# Fitting a nanobody to a winged helix-turn-helix domain

A protein surface that mixes greasy and charged side chains poses a double problem: a binder must cover the nonpolar groups without stranding charges away from water or a partner. The target here, an ArnR1-like winged helix-turn-helix domain-containing protein from Methanobrevibacter, offers such a surface, largely on loops and strands.

Target sequence: MKAVSYIKRSNNRYVLVMNMNGKFKMPSEIASEMDLRINQISAVLSDLKKEDIVTCINEEEKVGRLYKLTDKGLEAYKVIKTNEEIQ

Starting nanobody: QVQLQESGGGLVQAGGSLRLSCAASGSLSGFKLMGWYRQAPGKQRELVAAIADDGNTSYANSVKGRFTISRDNAANTVYLQMNSLKPEDTAVYYCNVIQILSSGRQYNYWGQGTQVTVSS

The predicted pose of the binder on its target:
Amino acid sequence: MKAVSYIKRSNNRYVLVMNMNGKFKMPSEIASEMDLRINQISAVLSDLKKEDIVTCINEEEKVGRLYKLTDKGLEAYKVIKTNEEIQ
Amino acid sequence: QVQLQESGGGLVQAGGSLRLSCAASGSLSGFKLMGWYRQAPGKQRELVAAIADDGNTSYANSVKGRFTISRDNAANTVYLQMNSLKPEDTAVYYCNVIQILSSGRQYNYWGQGTQVTVSS
Repeated sequence: MKAVSYIKRSNNRYVLVMNMNGKFKMPSEIASEMDLRINQISAVLSDLKKEDIVTCINEEEKVGRLYKLTDKGLEAYKVIKTNEEIQ
Repeated sequence: QVQLQESGGGLVQAGGSLRLSCAASGSLSGFKLMGWYRQAPGKQRELVAAIADDGNTSYANSVKGRFTISRDNAANTVYLQMNSLKPEDTAVYYCNVIQILSSGRQYNYWGQGTQVTVSS
């Protein structure tokens, strides 16, 4: 599945990916930024991780996991951002 | 081989401040994510704050606005300024460095921990 299409088909996936912007964040930070519950953010992160769009830097931790875009996720971000800026 | 040395822990009254330091010895090439974790008795270890080579930071909600993470890139040293301390901040604080090489390979280093005790 193409990463750009996968990201754009869900508002939550789209907003999460576009707000990562080269940073790493904890689920609690993302939840606050998106005004969603932590379990909703965990579900979105799990979906994006399965598609290799995000990764967890400190996978062994149970509290305070940090997520960032993979190279695949960053490429998709750049394509989406470029297409939006052309308009 | 990288070694991490923490300092700055101790006993402090609620409302007080402490500054933790962690110096990394040895060669650390590549991208580095440096941070502080804490573990109180009977609880899971939790990430408190992290800072990357590019200055990007992340904080646990429980410490946001009270704790500040910073680093001295030249000295491979990370600091945690802890203000407005509360008894619930009592824990062993661990320094951590995650080194990410251009190949994508990750190395994970831990300090031995420093005790922070906040009395009411």

All structures and outcomes here are computed predictions, with each design judged at its modelled interface, and none is a measurement. Numbering runs sequentially along each chain rather than by an antibody scheme. Residues belong to the nanobody unless identified as the target's.

In the starting model, CDR1 Leu33 and CDR2 Ala52, Asn56 and Ser58 surround target Phe24, while CDR3 meets target Ile57. The framework also contributes, including a salt bridge from Arg45 to target Glu61.

## 1. Asp54→Tyr/Asn56→Asp/Tyr59→Leu

This CDR2 variant scores below the starting design, which is retained. Position 54 makes no steady contact with either side chain. Leu59 keeps the hydrogen bond to target Glu29, which uses the nanobody's backbone. Asp56 still rests against target Phe24 but loses target Lys23, a modest change that does not clearly explain the decline.

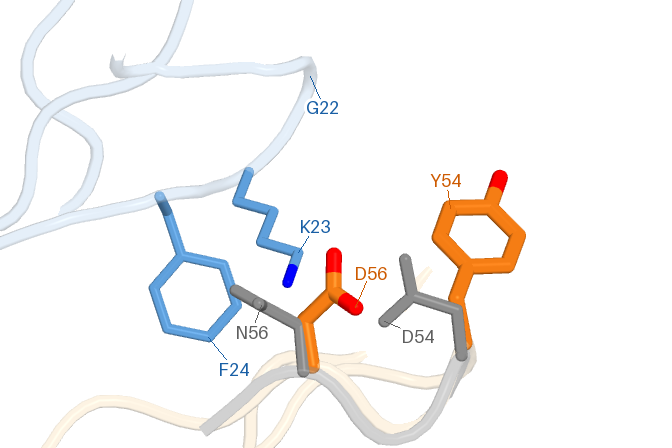
Asn56→Asp and Asp54→Tyr near target Gly22, Lys23 and Phe24, with old side chains gray, new ones orange and target residues blue. The close-ups each come from a single predicted structure, whose polar contacts are dashed; the text follows the consensus of the predictions, so the two can differ.

## 2. Asn56→Asp/Ser58→Pro/Gln106→Arg

The calculation favors this variant, and all three substitutions carry forward. In CDR3, Arg106 keeps the hydrogen bond to the backbone of target Ile57 and adds a salt bridge to target Glu60. Asp56 now hydrogen-bonds to the backbone of target Phe24. Pro58 gives up serine's contacts with target Phe24 and Glu29 to lie against target Leu66. The added charge pair and nonpolar contact may both help, but their shares cannot be separated.

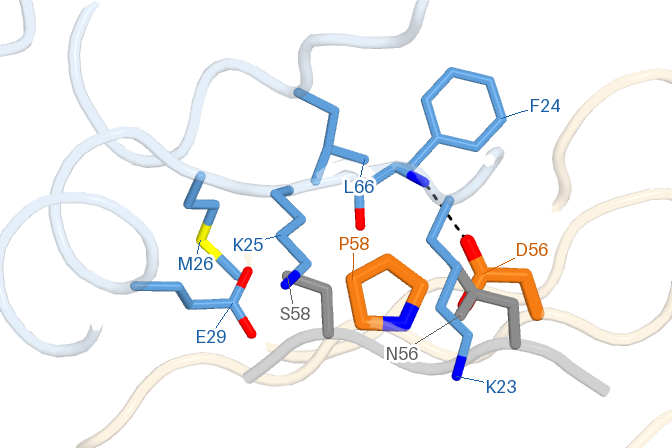
Ser58→Pro and Asn56→Asp beside target Lys23, Phe24, Glu29 and Leu66.

## 3. Pro58→Gly/Ile100→Val/Arg106→Gln

This variant is far inferior by the score to the best design so far, variant 2. No reliable binding arrangement emerges. Ile100 had no steady contact, so the likelier causes are removing the ring that met target Leu66 and the charge that paired with target Glu60.

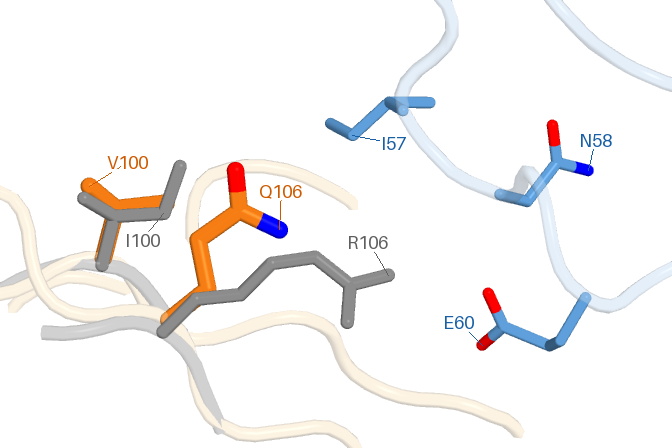
Arg106→Gln and Ile100→Val overlaid on the earlier pose, with target Ile57, Asn58 and Glu60.

## 4. Ala52→Ser/Pro58→Gly/Leu101→Arg

The score falls far below variant 2, and the model again cannot place the nanobody confidently. Serine puts a hydroxyl where alanine touched target Phe24, while Leu101 had no stable partner. Gly58, shared with variant 3, is a suspect because it loses both packing and rigidity, but it is never tested alone.

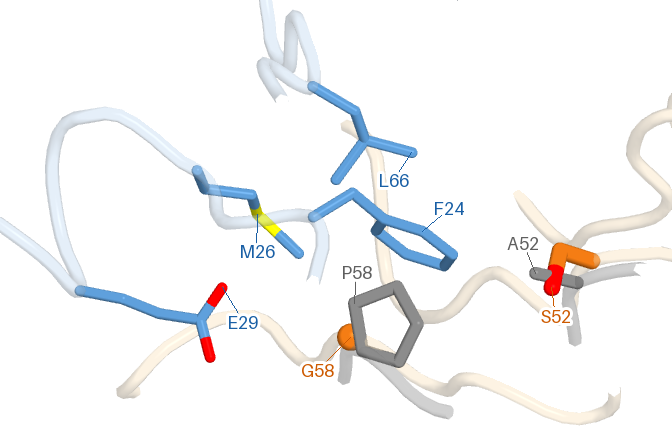
Pro58→Gly and Ala52→Ser with target Phe24, Met26 and Leu66.

## 5. Ala50→Ile/Asp56→Trp/Tyr59→His

Predicted binding is much weaker than for variant 2. Trp56 spreads across target Phe24, Lys25, Met26, Glu29 and Leu66, but the nanobody shifts. Aspartate's backbone hydrogen bond disappears, framework Leu47 leaves target Leu66, and neither Ile50 nor His59 finds a steady partner. A bulky residue can apparently gain contacts at its neighbors' expense.

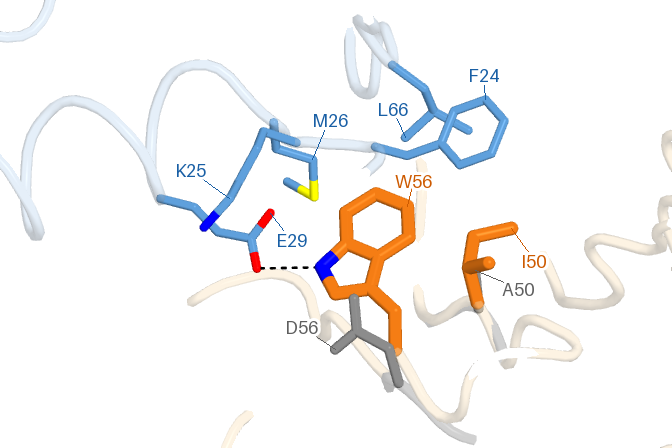
Asp56→Trp and Ala50→Ile near target Phe24, Met26 and Glu29, with the old binder overlaid on the new pose.

## 6. Lys32→His/Ala50→Ile/Pro58→Lys

This combination is disfavored relative to variant 2. Ile50 reaches target Phe24 and Leu66, and Lys58 forms a salt bridge with target Glu29. However, Asp56 loses its hold on target Lys23 and Phe24, and His32 in CDR1 drops lysine's contact with target Ile57. The new bridge may repay little if it stays exposed to water.

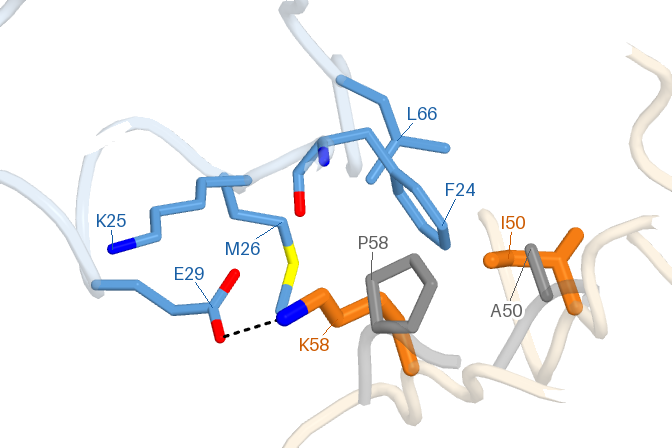
Pro58→Lys and Ala50→Ile among target Phe24, Glu29 and Leu66.

## 7. Lys32→Leu/Ile98→Tyr/Asn108→His

Variant 7 scores below variant 2. Tyr98 touches target Ile57 as isoleucine did, while Leu32 loses that contact. His108 trades asparagine's hydrogen bond with target Glu60 for one to the backbone of target Ile57, and Arg106 loses both partners. The new CDR3 rings may be displacing the arginine.

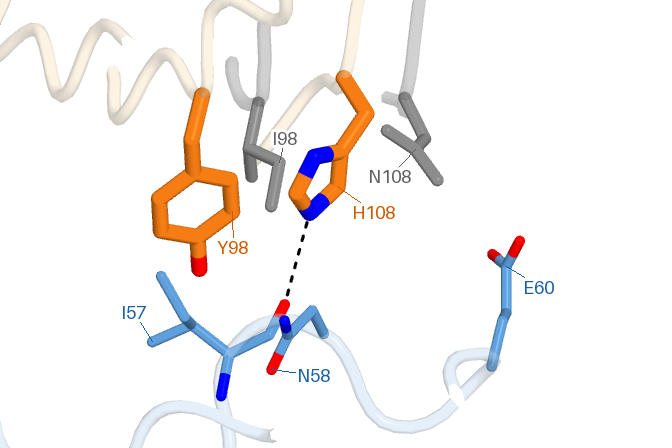
Asn108→His and Ile98→Tyr beside target Ile57, Asn58 and Glu60.

## 8. Leu33→Ala/Asp56→Ile/Tyr59→Lys

The calculation strongly disfavors these changes against variant 2. Leucine lay against target Phe24 and Ile57, whereas alanine only grazes the surface, probably leaving a gap. Ile56 lacks the polar side chain that bonded to the target's backbone. Lys59 gains a backbone hydrogen bond to target Glu29, but framework Lys64 loses its salt bridge there.

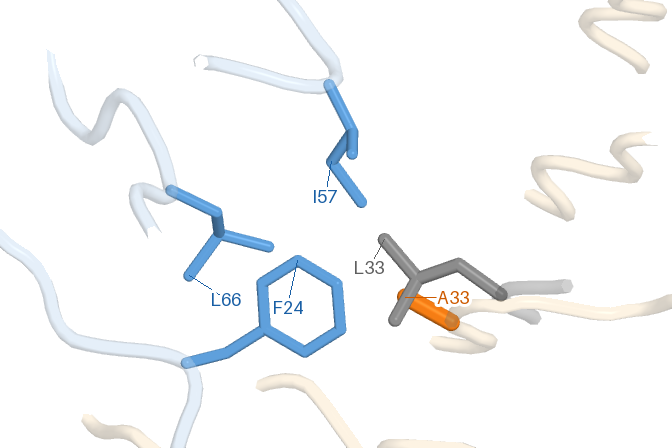
Leu33→Ala facing target Phe24, Ile57 and Leu66.

## 9. Leu33→Phe/Asp56→Glu/Pro58→Ala

This variant lands far below variant 2 by the score. Phe33 meets the same target residues as leucine. Glu56, one carbon longer than aspartate, loses the hydrogen bond to the backbone of target Phe24, and Ala58 touches that residue instead of target Leu66. Keeping a charge need not preserve its geometry.

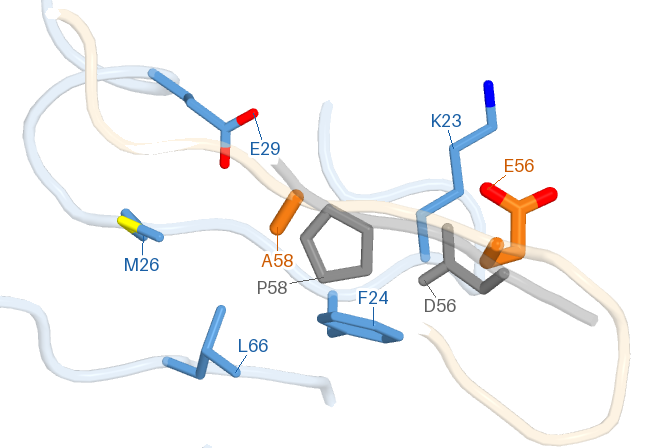
Pro58→Ala and Asp56→Glu near target Lys23, Phe24 and Leu66.

## 10. Leu33→Phe/Thr57→Glu/Pro58→Tyr

This variant is predicted to bind more tightly than variant 2 and becomes the best design so far, with all three substitutions kept. In a shifted pose, Phe33 reaches target Thr55 and Lys68 as well as Phe24 and Ile57. Tyr58 covers target Phe24, Met26 and Leu66, a broad nonpolar patch suited to a ring, while Glu57 makes only glancing contact. Lys32, previously close to the like charge of target Lys68, now pairs with target Asp71. Phe33 also appears in variant 9, so its value seems to depend on its companions.

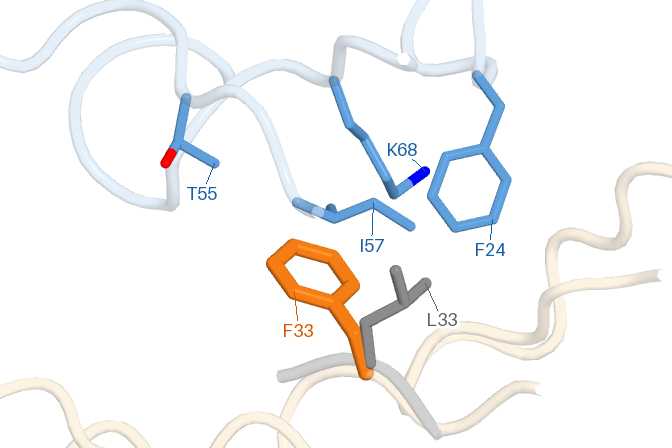
Leu33→Phe with target Phe24, Thr55, Ile57 and Lys68, the old binder overlaid on the new pose.

## 11. Ile51→Leu/Tyr58→Met/Arg106→Lys

The result is far inferior by the score to variant 10. Position 51 stays peripheral, and Met58 loses target Met26. In this pose, Arg106 hydrogen-bonds to target Thr55 and the backbone of target Cys56 and Ile57. Lysine misses the last of these, plausibly because its single amino group cannot span what arginine's forked tip does.

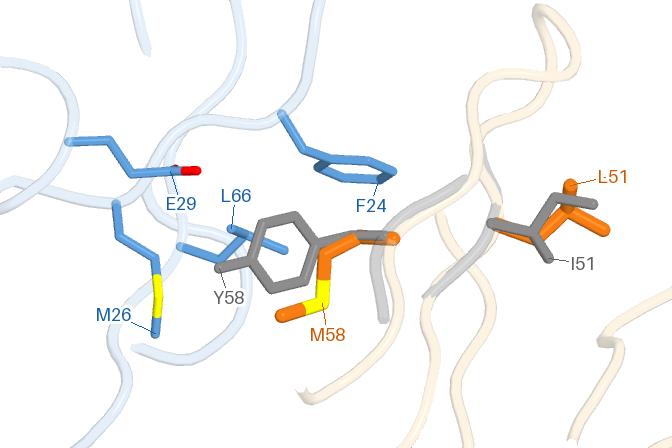
Tyr58→Met and Ile51→Leu near target Phe24, Met26 and Leu66.

## 12. Lys32→Asn/Tyr58→Trp/Arg106→Ile

Much weaker binding is predicted than for variant 10. Trp58 keeps tyrosine's packing partners and adds a hydrogen bond to target Glu29. Yet Asn32 forfeits the salt bridge to target Asp71, and nonpolar Ile106 makes none of arginine's hydrogen bonds. These losses probably outweigh anything tryptophan offers.

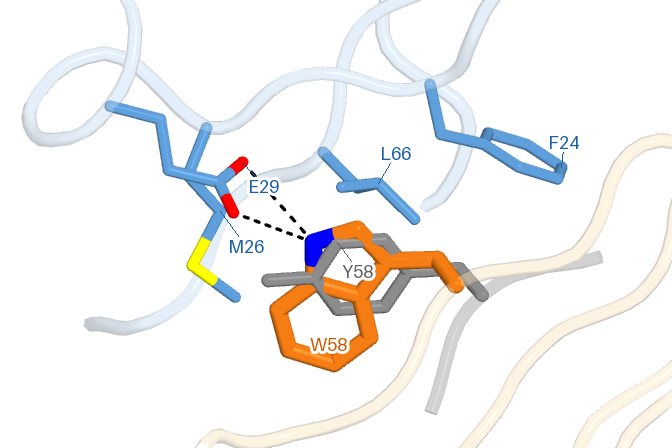
Tyr58→Trp against target Phe24, Met26, Glu29 and Leu66.

## 13. Ile51→Val/Ala52→Val/Asn108→Arg

These substitutions score far below variant 10. Val51 has no steady contact, and Arg108 gains a salt bridge to target Glu61. The pose moves, however, separating Phe33 from target Phe24 and Thr55, and Lys32 from target Asp71. Branched Val52 may crowd the space that alanine occupied beside target Phe24.

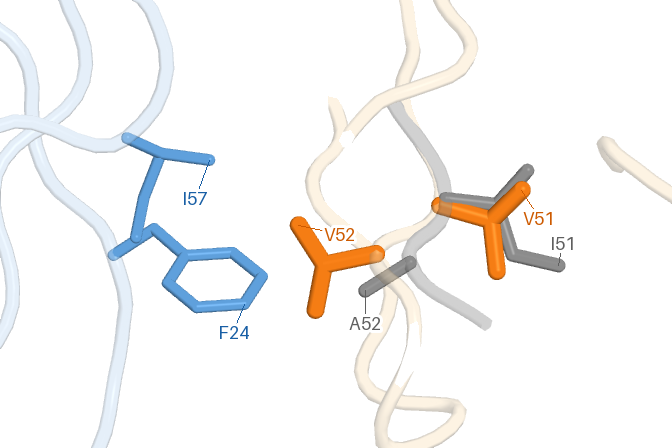
Ala52→Val and Ile51→Val near target Phe24 and Ile57, with the old binder overlaid on the new pose.

## 14. Phe33→Leu/Asn96→Ser/Arg106→Gln

This variant is heavily disfavored against variant 10, and its docking is uncertain. Asn96 had no steady partner, but the other changes remove a well-packed ring and arginine's hydrogen-bonding group. Both restore starting residues, which may no longer suit the shifted interface.

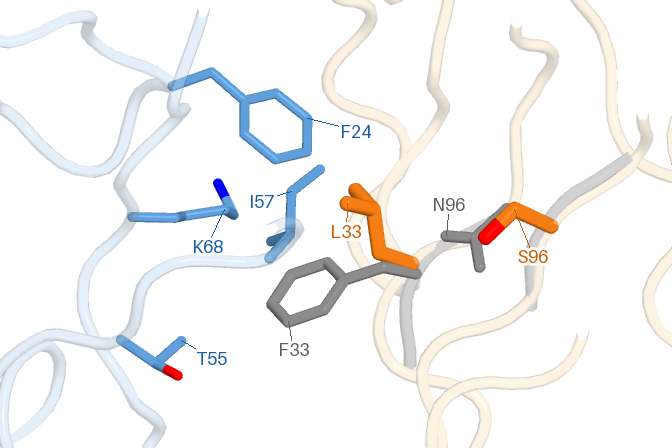
Phe33→Leu and Asn96→Ser overlaid on the earlier pose, with target Phe24, Thr55, Ile57 and Lys68.

## 15. Ile51→Ser/Tyr58→Phe/Ile98→Trp

The score is inferior to that of variant 10. Ser51 remains marginal, and Phe58 preserves tyrosine's packing, suggesting that the ring supplies those contacts. Trp98 hydrogen-bonds to the backbone of target Ile57 while Arg106 loses that bond, and framework Tyr37 loses its bond to target Asn58. As in variant 7, a ring at 98 may be competing for occupied space.

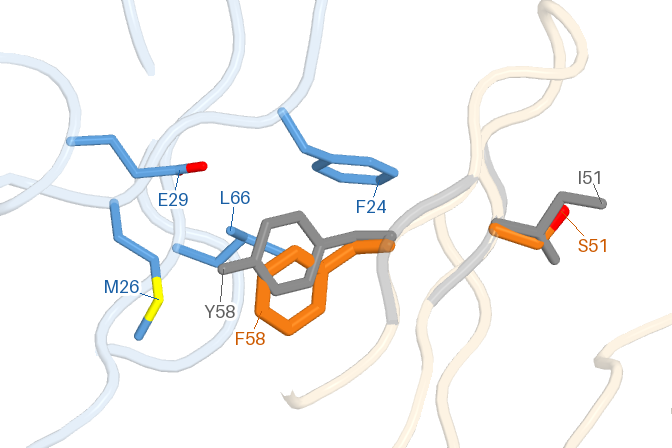
Tyr58→Phe and Ile51→Ser beside target Phe24, Met26 and Leu66.

## 16. Ala50→Asn/Tyr58→Arg/Asn108→Asp

This set scores far below variant 10 and yields no trustworthy complex. Asn50 and Arg58 bring polar groups to the greasy patch around target Phe24. Asp108 puts a negative charge where asparagine bonded to target Glu60. Any of these mismatches could contribute.

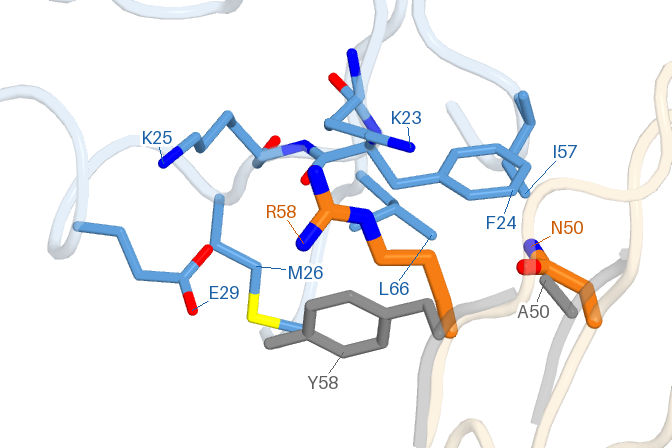
Tyr58→Arg and Ala50→Asn overlaid on the earlier pose, with target Phe24, Met26 and Leu66.

## 17. Asp56→Asn/Glu57→Gln/Asn96→Tyr

The variant is predicted to bind far more weakly than variant 10. Neutral Asn56 loses aspartate's salt bridge to target Lys68 and its hydrogen bond to the backbone of target Phe24. Gln57 stays peripheral. Tyr96 gains a bond to the backbone of target Ile57, but Tyr37 leaves target Asn58, so both CDR2 and framework losses may matter.

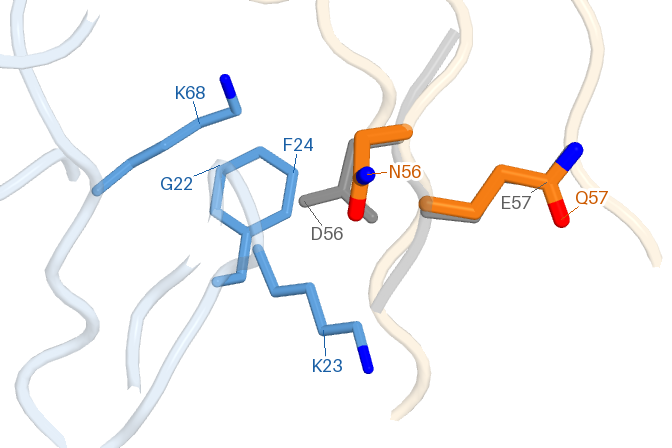
Asp56→Asn and Glu57→Gln near target Lys23, Phe24 and Lys68.

## 18. Ile51→Lys/Tyr58→Met/Arg106→Ser

The calculation strongly disfavors this variant relative to variant 10 and settles on no dependable pose. Met58 removes the aromatic ring, and Ser106 is probably too short to reach arginine's partners. Lys51 may also disturb CDR2 by putting a charge at a normally buried position.

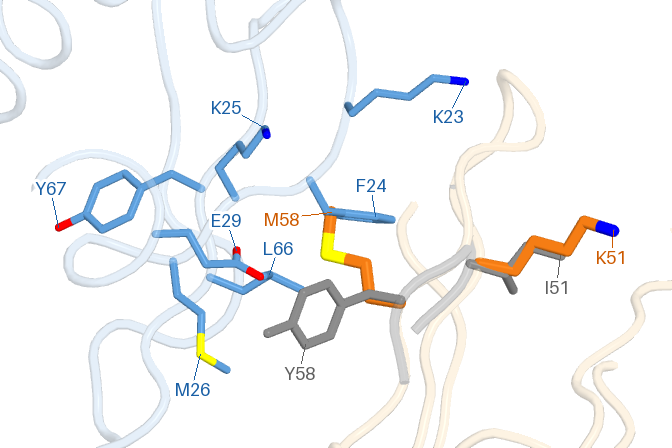
Tyr58→Met and Ile51→Lys overlaid on the earlier pose, with target Phe24, Met26 and Leu66.

## What this target wants

Variant 10 is the best design overall. It carries Leu33→Phe/Asn56→Asp/Thr57→Glu/Ser58→Tyr/Gln106→Arg, scores far above the start and has a confidently predicted interface.

Final nanobody: QVQLQESGGGLVQAGGSLRLSCAASGSLSGFKFMGWYRQAPGKQRELVAAIADDGDEYYANSVKGRFTISRDNAANTVYLQMNSLKPEDTAVYYCNVIQILSSGRRYNYWGQGTQVTVSS

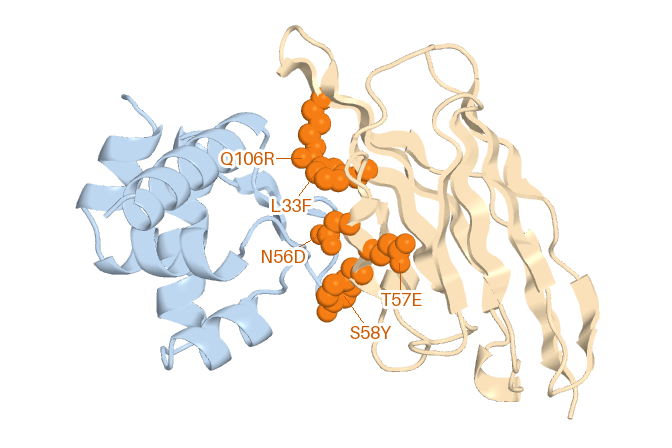
The final complex, with the target pale blue, the nanobody pale orange and side chains that differ from the start as orange spheres.

Because substitutions came in groups, preferences at single positions are inferences. The predictions favor aromatic rings at 33 and 58 around target Phe24, extending toward target Ile57 and Leu66, with small alanines at 50 and 52 alongside.

Around this core, they favor polar groups of the right charge and reach: Lys32 for target Asp71, Asp54 and Asp56 for target Lys68, Arg106 for target Thr55 and the adjoining backbone, and Asn108 for target Glu60. Framework Tyr37, Arg45, Leu47 and Trp110 complete the interface.

The calculations argue against shrinking 33, placing glycine or a positive charge at 58, replacing Asp56 or Arg106 even with close relatives, and adding bulk at 52, 96 or 98 that gains a contact while dislodging established ones.